# Shaping an antibody against a Thermoactinomyces antitoxin

Our target is the antitoxin of a RelE/RelB toxin-antitoxin system from Thermoactinomyces, possibly just one domain of it. The site is a stretch of strands with neighboring loops and helices, mixing acidic and hydrophobic side chains.

Target sequence: MQALLATEVRRNWSSVFDSVVRQKPQPIRKNRDHAWLINDQQLKDVLSRYRFTLKYEVDETGAYCGYLEEIDIVCDAPNLKELKKEVACDLIEYAKEYMEDFQLYYVAPNRKKHFPYVLHVLNQNNIQEVAALLDAEMEGA

Starting antibody Fv: VH: EVQLVESGGGLIQPGGSLRLSCVVSGFEFSKYFFSWIRQAPGKGLEWVSVIFFKGWTRYADSVKGRFTISRDSSQNTLYLQMNSLRAEDTAVYYCARLRRRFDAWGQGTLVTVSS VL: DIQMTQSPSPLSASVGDRVTITCQASQDDLGIYNWYQQKPGKAPKLLIHDIFKLRAGVPSRFSGSGSGTDFTFTISSLQPEDIATYYCQQLNPMTNTFGGGTKVEIK

Predicted complex (target, then binder):
Amino acid sequence: MQALLATEVRRNWSSVFDSVVRQKPQPIRKNRDHAWLINDQQLKDVLSRYRFTLKYEVDETGAYCGYLEEIDIVCDAPNLKELKKEVACDLIEYAKEYMEDFQLYYVAPNRKKHFPYVLHVLNQNNIQEVAALLDAEMEGA
Amino acid sequence: EVQLVESGGGLIQPGGSLRLSCVVSGFEFSKYFFSWIRQAPGKGLEWVSVIFFKGWTRYADSVKGRFTISRDSSQNTLYLQMNSLRAEDTAVYYCARLRRRFDAWGQGTLVTVSS
Amino acid sequence: DIQMTQSPSPLSASVGDRVTITCQASQDDLGIYNWYQQKPGKAPKLLIHDIFKLRAGVPSRFSGSGSGTDFTFTISSLQPEDIATYYCQQLNPMTNTFGGGTKVEIK
């Protein structure tokens, strides 16, 4: 796909933006640097497989404890629904921290692989949508 | 101001029991896990136990079955019940709040187990 | 069970020296790695969380780095007030392990 020069994008911004929204992604270049414009729905489609595995246990009092396999988050709650909400809250907090210090997180090898998950979390509209990314599995079942 | 204050340490004979308390203030108690961490004289830090938001607990193997961590949200207080104490349990015991890191600690309370 | 091997212990250096402390985890379980400072008679104090993120108010001469099983804590220019014991920590959802500590002393 042919990249547009950054000056052409600036000169024709409205046309380029409308094309990206309604049609297809657009690569852009400035000297040897490359970037992409992509609309929200196509980004969601690219990120759709970045879901979480929530492993959990239930103790003798009926309390739930769970953790994610993909990102280092652990919580407990009185039931599975509340456990998912607590994990979703922590995921959103982590994703915001990741983006605030992006250059430190993204270059770290054990944190770089979190990026598509972080972006997928931030692309959700509310906590319920983030909770829907969690696939719960009882340990030992 | 975030504060954690331990109490209940002292001298006890082997086989005895003690209950440590940690009173917290300056933050929302329900938003954190809590741990006890201990340090024997001249030694490094050793994690002892953790309690989650709603009372889920984990213990170091060295104390499992003898120590019980608990929390009372109405009094903003964390407890460590220590039974069947041994000489190797002699340490300063710290409480610390936990959310991915121990960012606030108490000053510690000394437990000495000796004849 | 994760073992954290911390070195050197102890360490002597002069004021102004670059000090490097390393920590090695026995396996790569993608946990959270933190660094603590403990001055004599005081409780430990968090300096660095999640490998490289300085806690607010921590001087910029402190830094952290690493990946996989190997993690490094650096003081770029040692100051007299940096005399302390430093601990690394691995935090995984179900485990919590401290390194053995590194006592930093002035020559």

H: and L: mark the antibody's heavy and light chains, each numbered sequentially; residues without a prefix belong to the target. All structures and binding effects here are computed estimates, with no experiment behind them. We compare each variant with the baseline, the best design so far.

## L:F52A

We begin in CDR-L2, where L:Phe52 rests against Leu104, Tyr105 and Ala108. With alanine there, the variant underperforms badly in silico. No reliable binding pose emerges, probably because a methyl group cannot cover the hydrophobic patch that the ring did.

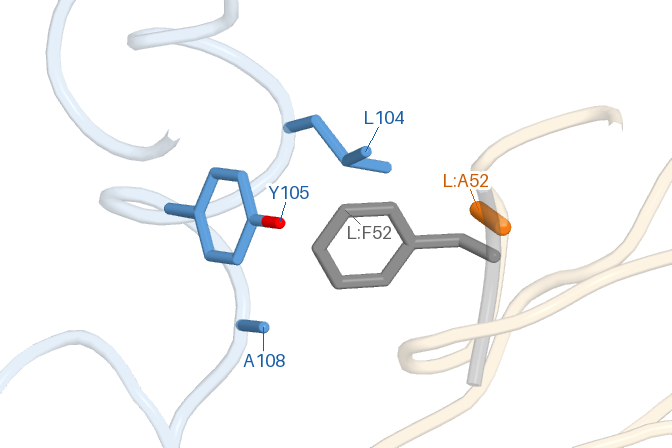
L:F52A beside Leu104, Tyr105 and Ala108, with the old side chain gray, the new one orange and target residues blue. Only one of the repeated predictions is pictured each time, with dashes for its possible hydrogen bonds; the text follows the consensus of the predictions, so the two can differ.

## H:G55Y + L:G31K + L:M94V

Both glycines make backbone hydrogen bonds, H:Gly55 to Asp76 and L:Gly31 to Arg111, while L:Met94 touches Tyr67. In silico, this combination falls far below the baseline. Its placement is uncertain. Large side chains may crowd the close backbone approaches, though we cannot single out a mutation.

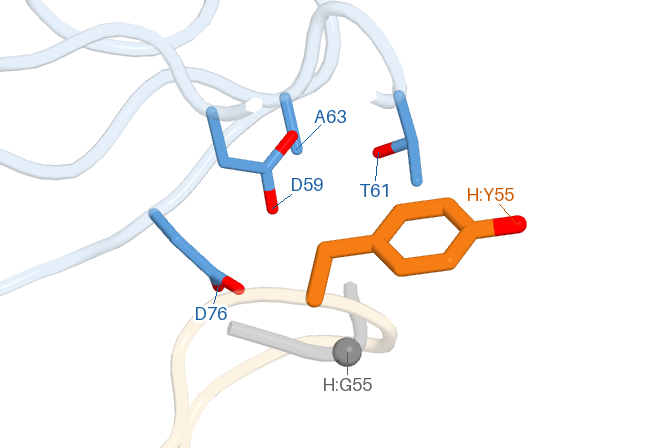
H:G55Y, overlaid on the baseline pose, near Asp59, Thr61, Ala63 and Asp76.

## H:G55L + L:L30V + L:D50H

Here H:Gly55, bonded to Asp76, changes along with L:Leu30, which touches Lys113, and L:Asp50, which forms a salt bridge with Arg111. The variant underperforms by a wide margin in silico. Again the pose is unresolved; crowding near Asp76 and the missing negative charge are both plausible causes.

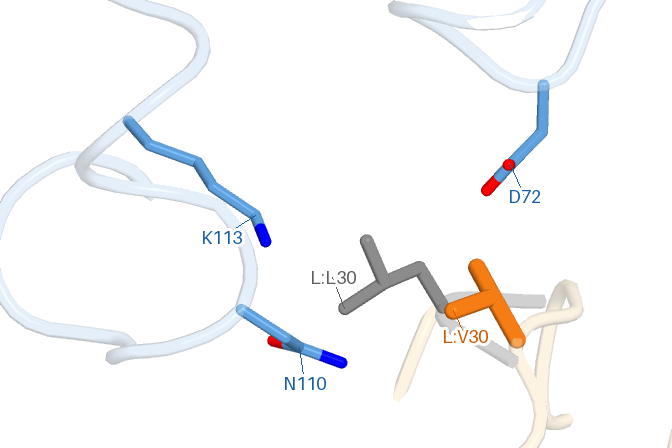
L:L30V, overlaid on the baseline pose, near Asp72, Asn110 and Lys113.

## L:I32N + L:D50Q + L:I51L

L:Ile32 lies against Asp72, L:Asp50 pairs with Arg111, and L:Ile51 touches Asn110. Mutating them together leaves us about level in silico, so we keep the baseline. L:Asn32 makes a backbone hydrogen bond to Asp72, L:Gln50 meets Tyr105, and L:Leu51 only grazes Asn110. The salt bridge seems dispensable here, perhaps because the new contacts compensate.

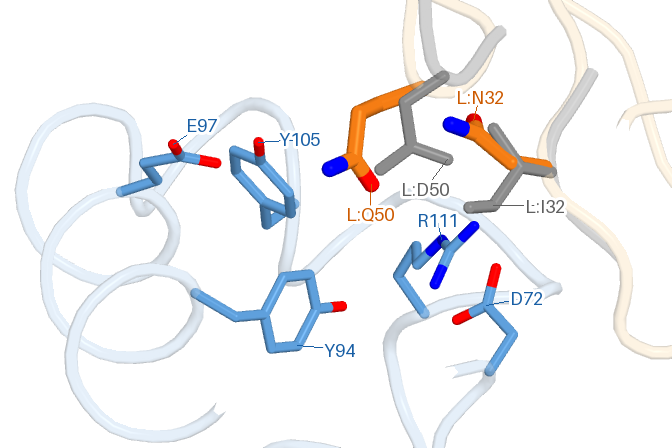
L:D50Q and L:I32N with Asp72, Tyr94, Glu97, Tyr105 and Arg111.

## H:F33L + H:W56V + L:K53R

H:Phe33 contacts Val74, and L:Lys53 pairs with Asp101. H:Trp56 spreads over Glu57, Val58, Asp59, Ala63, Cys65 and Asp76, also making a backbone hydrogen bond to Asp76. This variant underperforms in silico. With no dependable pose to inspect, we can only suspect that shrinking both aromatics leaves surface uncovered.

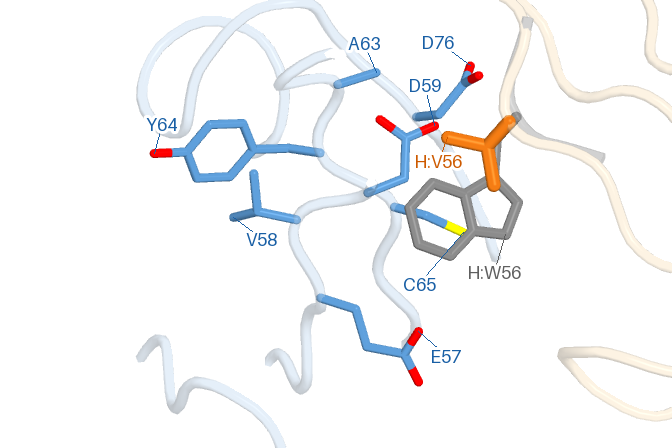
H:W56V among Glu57, Val58, Asp59, Ala63, Cys65 and Asp76.

## H:F53T + L:L30W + L:N96Q

H:Phe53 binds Asp76 through a backbone hydrogen bond, L:Leu30 touches Lys113, and L:Asn96 has no lasting target contact. The result outperforms the starting design in silico and becomes our baseline.

H:Thr53 keeps the backbone bond and adds a side-chain bond to Asp76, a natural partner for a hydroxyl. L:Trp30 settles against Ile71, Asp72 and Val74, while L:Gln96 stays out of contact. The added bond and broad ring plausibly outweigh a salt bridge lost between H:Arg99 and Asp90.

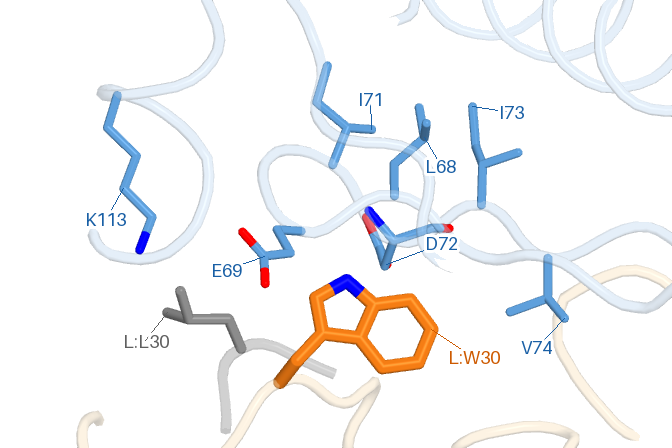
L:L30W with Leu68, Glu69, Ile71, Asp72, Ile73, Val74 and Lys113.

## H:F52R + L:I32Y + L:D50Y

H:Phe52 covers Cys65, Val74, Cys75 and Asp76. L:Ile32 touches Asp72, and L:Asp50 now bonds to Asn110 as well as Arg111. In silico, the variant underperforms severely, and no convincing pose forms. Arginine may suit that largely nonpolar patch poorly, or the tyrosines may be too bulky.

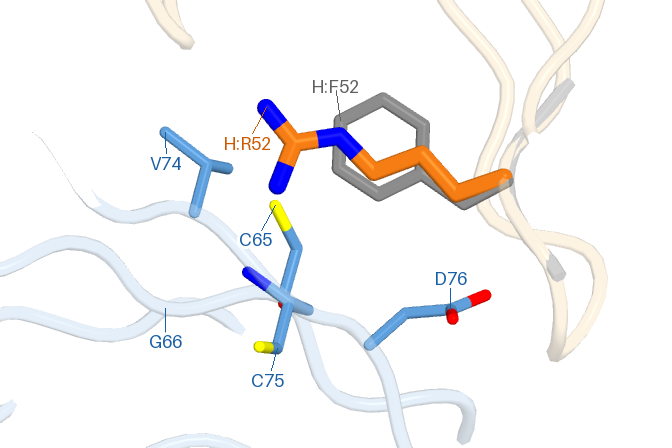
H:F52R, overlaid on the baseline pose, near Cys65, Val74, Cys75 and Asp76.

## H:F33L + H:G55D + L:K53L

H:Phe33 brushes Val74 and Cys75, and H:Gly55 bonds to Asp76. L:Lys53 forms salt bridges with Glu97 and Asp101 and touches Leu104. The baseline outperforms this variant in silico.

H:Leu33 loses steady contact, L:Leu53 retains only Leu104, and L:Trp30 leaves Val74. H:Asp55 keeps the backbone bond, but any side chain may be awkward here, and this one brings negative charge near Asp76. The lost salt bridges could also contribute.

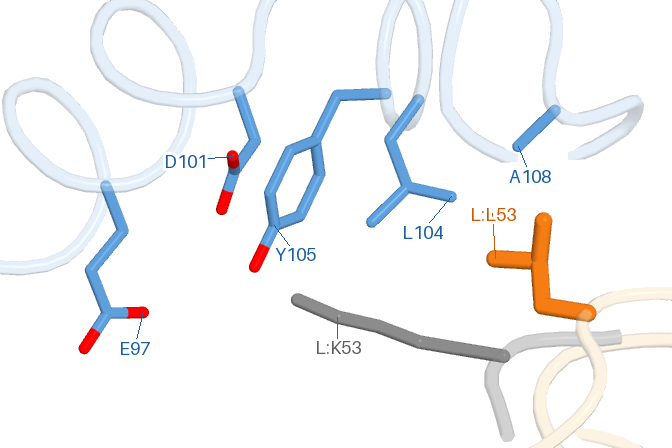
L:K53L with Glu97, Asp101, Leu104, Tyr105 and Ala108.

## H:K31S

H:Lys31, in CDR-H1, has no persistent contact with the target. Serine makes no appreciable difference in silico, and the baseline stands. It finds no partner either, which likely explains the tie, although L:Trp30 loses Val74 and L:Lys53 loses its bridge to Glu97.

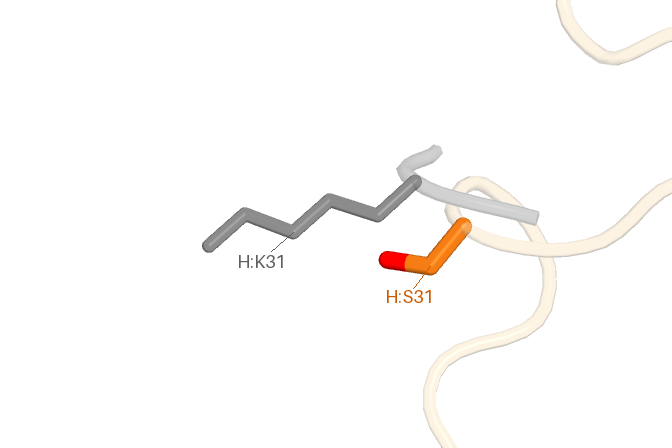
H:K31S, with no target residue close enough to draw.

## H:F52H + H:R99H + L:I32Y

We return to H:Phe52 on the patch around Cys65 and Val74, and L:Ile32 beside Asp72, adding H:Arg99, which pairs with Glu93. Performance in silico drops steeply. The pose is unreliable. Like arginine, histidine makes H:52 more polar, but both variants also carry L:I32Y, so the cause stays ambiguous.

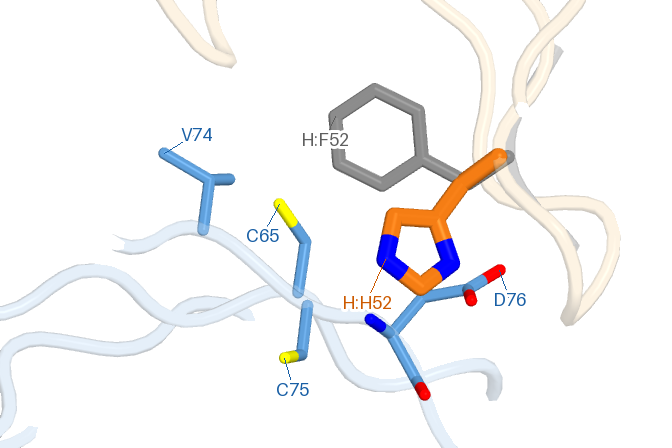
H:F52H, overlaid on the baseline pose, near Cys65, Val74, Cys75 and Asp76.

## H:W56G + L:K53R + L:M94F

H:Trp56 spans Glu57, Asp59, Ala63, Cys65 and Asp76. L:Lys53 reaches Glu97, Asp101 and Leu104, and L:Met94 touches Cys65, Tyr67 and Val74. Together these mutations outperform the baseline in silico, and we carry them all forward.

L:Phe94 extends the methionine's coverage to Glu57 and Gly66. H:Gly56 preserves the backbone bond to Asp76, while L:Arg53 keeps Leu104 without the salt bridges. Elsewhere, H:Thr57 gains a backbone bond to Asp59, H:Arg100 pairs with Asp72, and L:Pro93 meets Tyr67. H:Thr53 loses its backbone bond to Asp76, H:Phe52 leaves Cys75, and H:Lys54 leaves Ala77.

Perhaps the new ring takes over some of the tryptophan's role while glycine lets CDR-H2 resettle. The earlier variant with valine at H:56 had no such replacement ring.

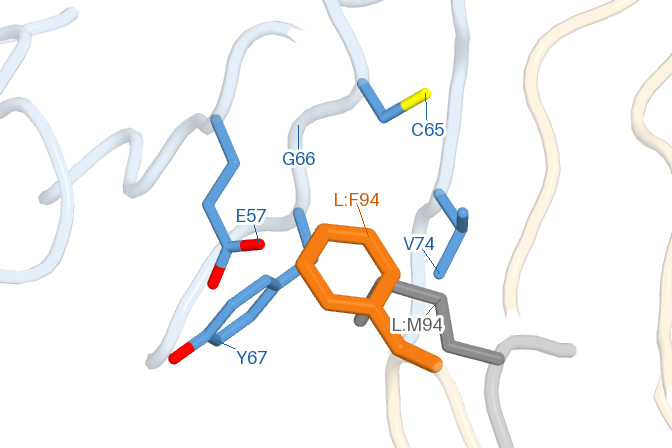
L:M94F against Glu57, Cys65, Gly66, Tyr67 and Val74.

## H:G55L

Now H:Gly55, with its backbone bond to Asp76, changes alone. Leucine underperforms dramatically in silico. The bond survives, and L:Trp30 loses Tyr67, but these contacts hardly explain so large a drop. Since variants with tyrosine or aspartate here also fell behind, this loop probably needs glycine's small size or backbone freedom.

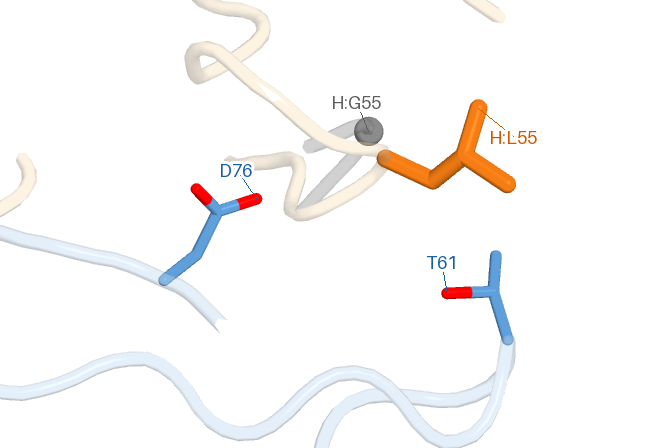
H:G55L near Thr61 and Asp76.

## H:R58K

H:Arg58 forms a salt bridge with Glu57 and leans on Cys65. Lysine outperforms it in silico, giving us a new baseline. Both interactions remain, so the contacts do not explain the gain; the slimmer side chain may simply fit more easily.

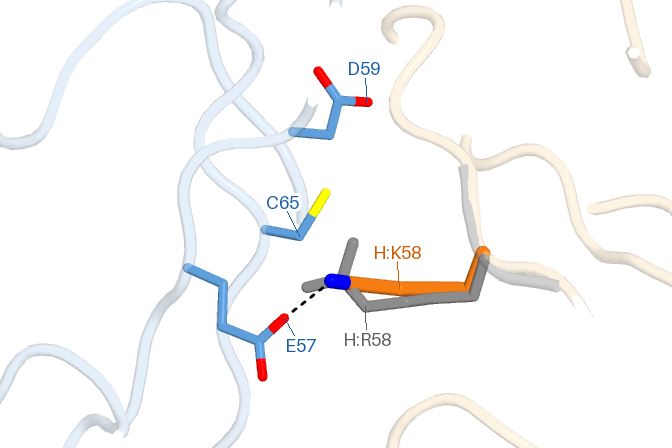
H:R58K with Glu57, Asp59 and Cys65.

## H:F52Q + L:I51N + L:F52A

H:Phe52 sits on Cys65, Val74 and Asp76, L:Ile51 on Asn110, and L:Phe52 now on Ala108 and Pro109. This variant heavily underperforms in silico, without a trustworthy pose. Losing hydrophobic cover on both chains is a likely cause, though L:F52A alone was already very costly in the starting design.

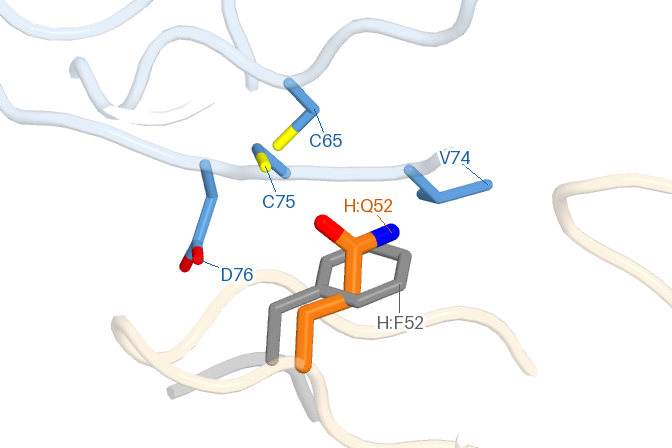
H:F52Q near Cys65, Val74, Cys75 and Asp76.

## H:K54G + L:W30P + L:P93G

H:Lys54 lies against Asp76 and makes a backbone bond to it, and L:Pro93 touches Tyr67. L:Trp30 contacts Tyr67, Ile71, Asp72 and Ile73, and hydrogen-bonds to the backbone of Leu68 and Ile71. In silico, the baseline outperforms this variant by far.

H:Gly54 keeps only the backbone bond. L:Pro30 merely skims Glu69 and Asp72, as L:Gly93 does Tyr67 and Val74. Contacts with Asp59, Asp72 and Asn110 weaken elsewhere, and new ones from CDR-L2 to Leu104 and Tyr105 apparently cannot compensate. Proline offers neither tryptophan's surface nor its hydrogen-bond donor, which may explain part of the loss.

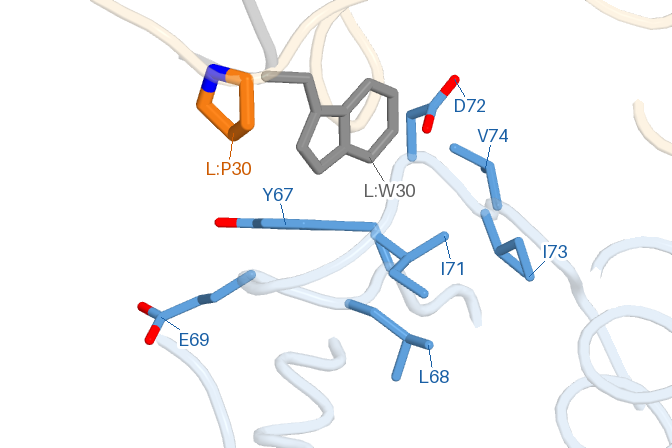
L:W30P with Tyr67, Leu68, Glu69, Ile71, Asp72 and Ile73.

## What this target wants

Our best design carries H:F53T + H:W56G + H:R58K + L:L30W + L:K53R + L:M94F + L:N96Q. It far outperforms the start in silico, with a confidently predicted interface.

Final sequence: VH: EVQLVESGGGLIQPGGSLRLSCVVSGFEFSKYFFSWIRQAPGKGLEWVSVIFTKGGTKYADSVKGRFTISRDSSQNTLYLQMNSLRAEDTAVYYCARLRRRFDAWGQGTLVTVSS VL: DIQMTQSPSPLSASVGDRVTITCQASQDDWGIYNWYQQKPGKAPKLLIHDIFRLRAGVPSRFSGSGSGTDFTFTISSLQPEDIATYYCQQLNPFTQTFGGGTKVEIK

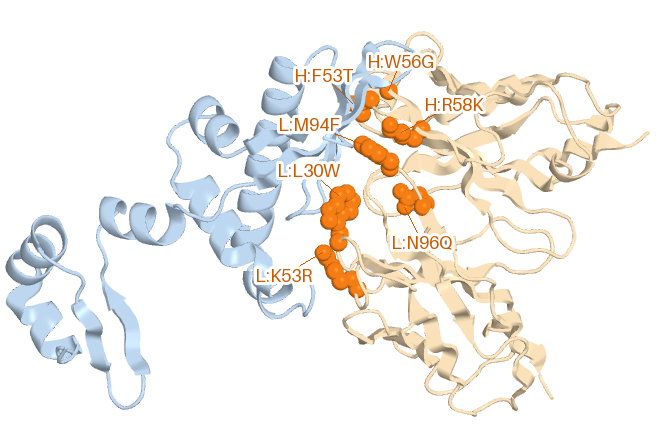
The final complex, with the target pale blue, the binder pale orange and mutated side chains as orange spheres.

The predictions favor a compact CDR-H2 that surrounds Asp76 with hydrogen bonds, using the H:Thr53 side chain and the backbone of H:54 through H:56. They also favor aromatic cover: H:Phe52 and L:Phe94 over Cys65 and Val74, L:Trp30 beside Tyr67 and Ile71, and L:Phe52 against Ala108 and Pro109. Around these, H:Lys58 supplies positive charge for Glu57, H:Arg100 does so for Asp72, and H:Thr57 bonds to Asp59. L:Asp50 pairs with Arg111, though it appears replaceable in some settings.

Single mutations give the firmest computed guidance: keep glycine at H:55, avoid stripping the ring from L:52, and prefer lysine to arginine at H:58. More tentatively, since the evidence comes from combinations, the predictions disfavor polar residues at H:52, tyrosine at L:32 and proline at L:30.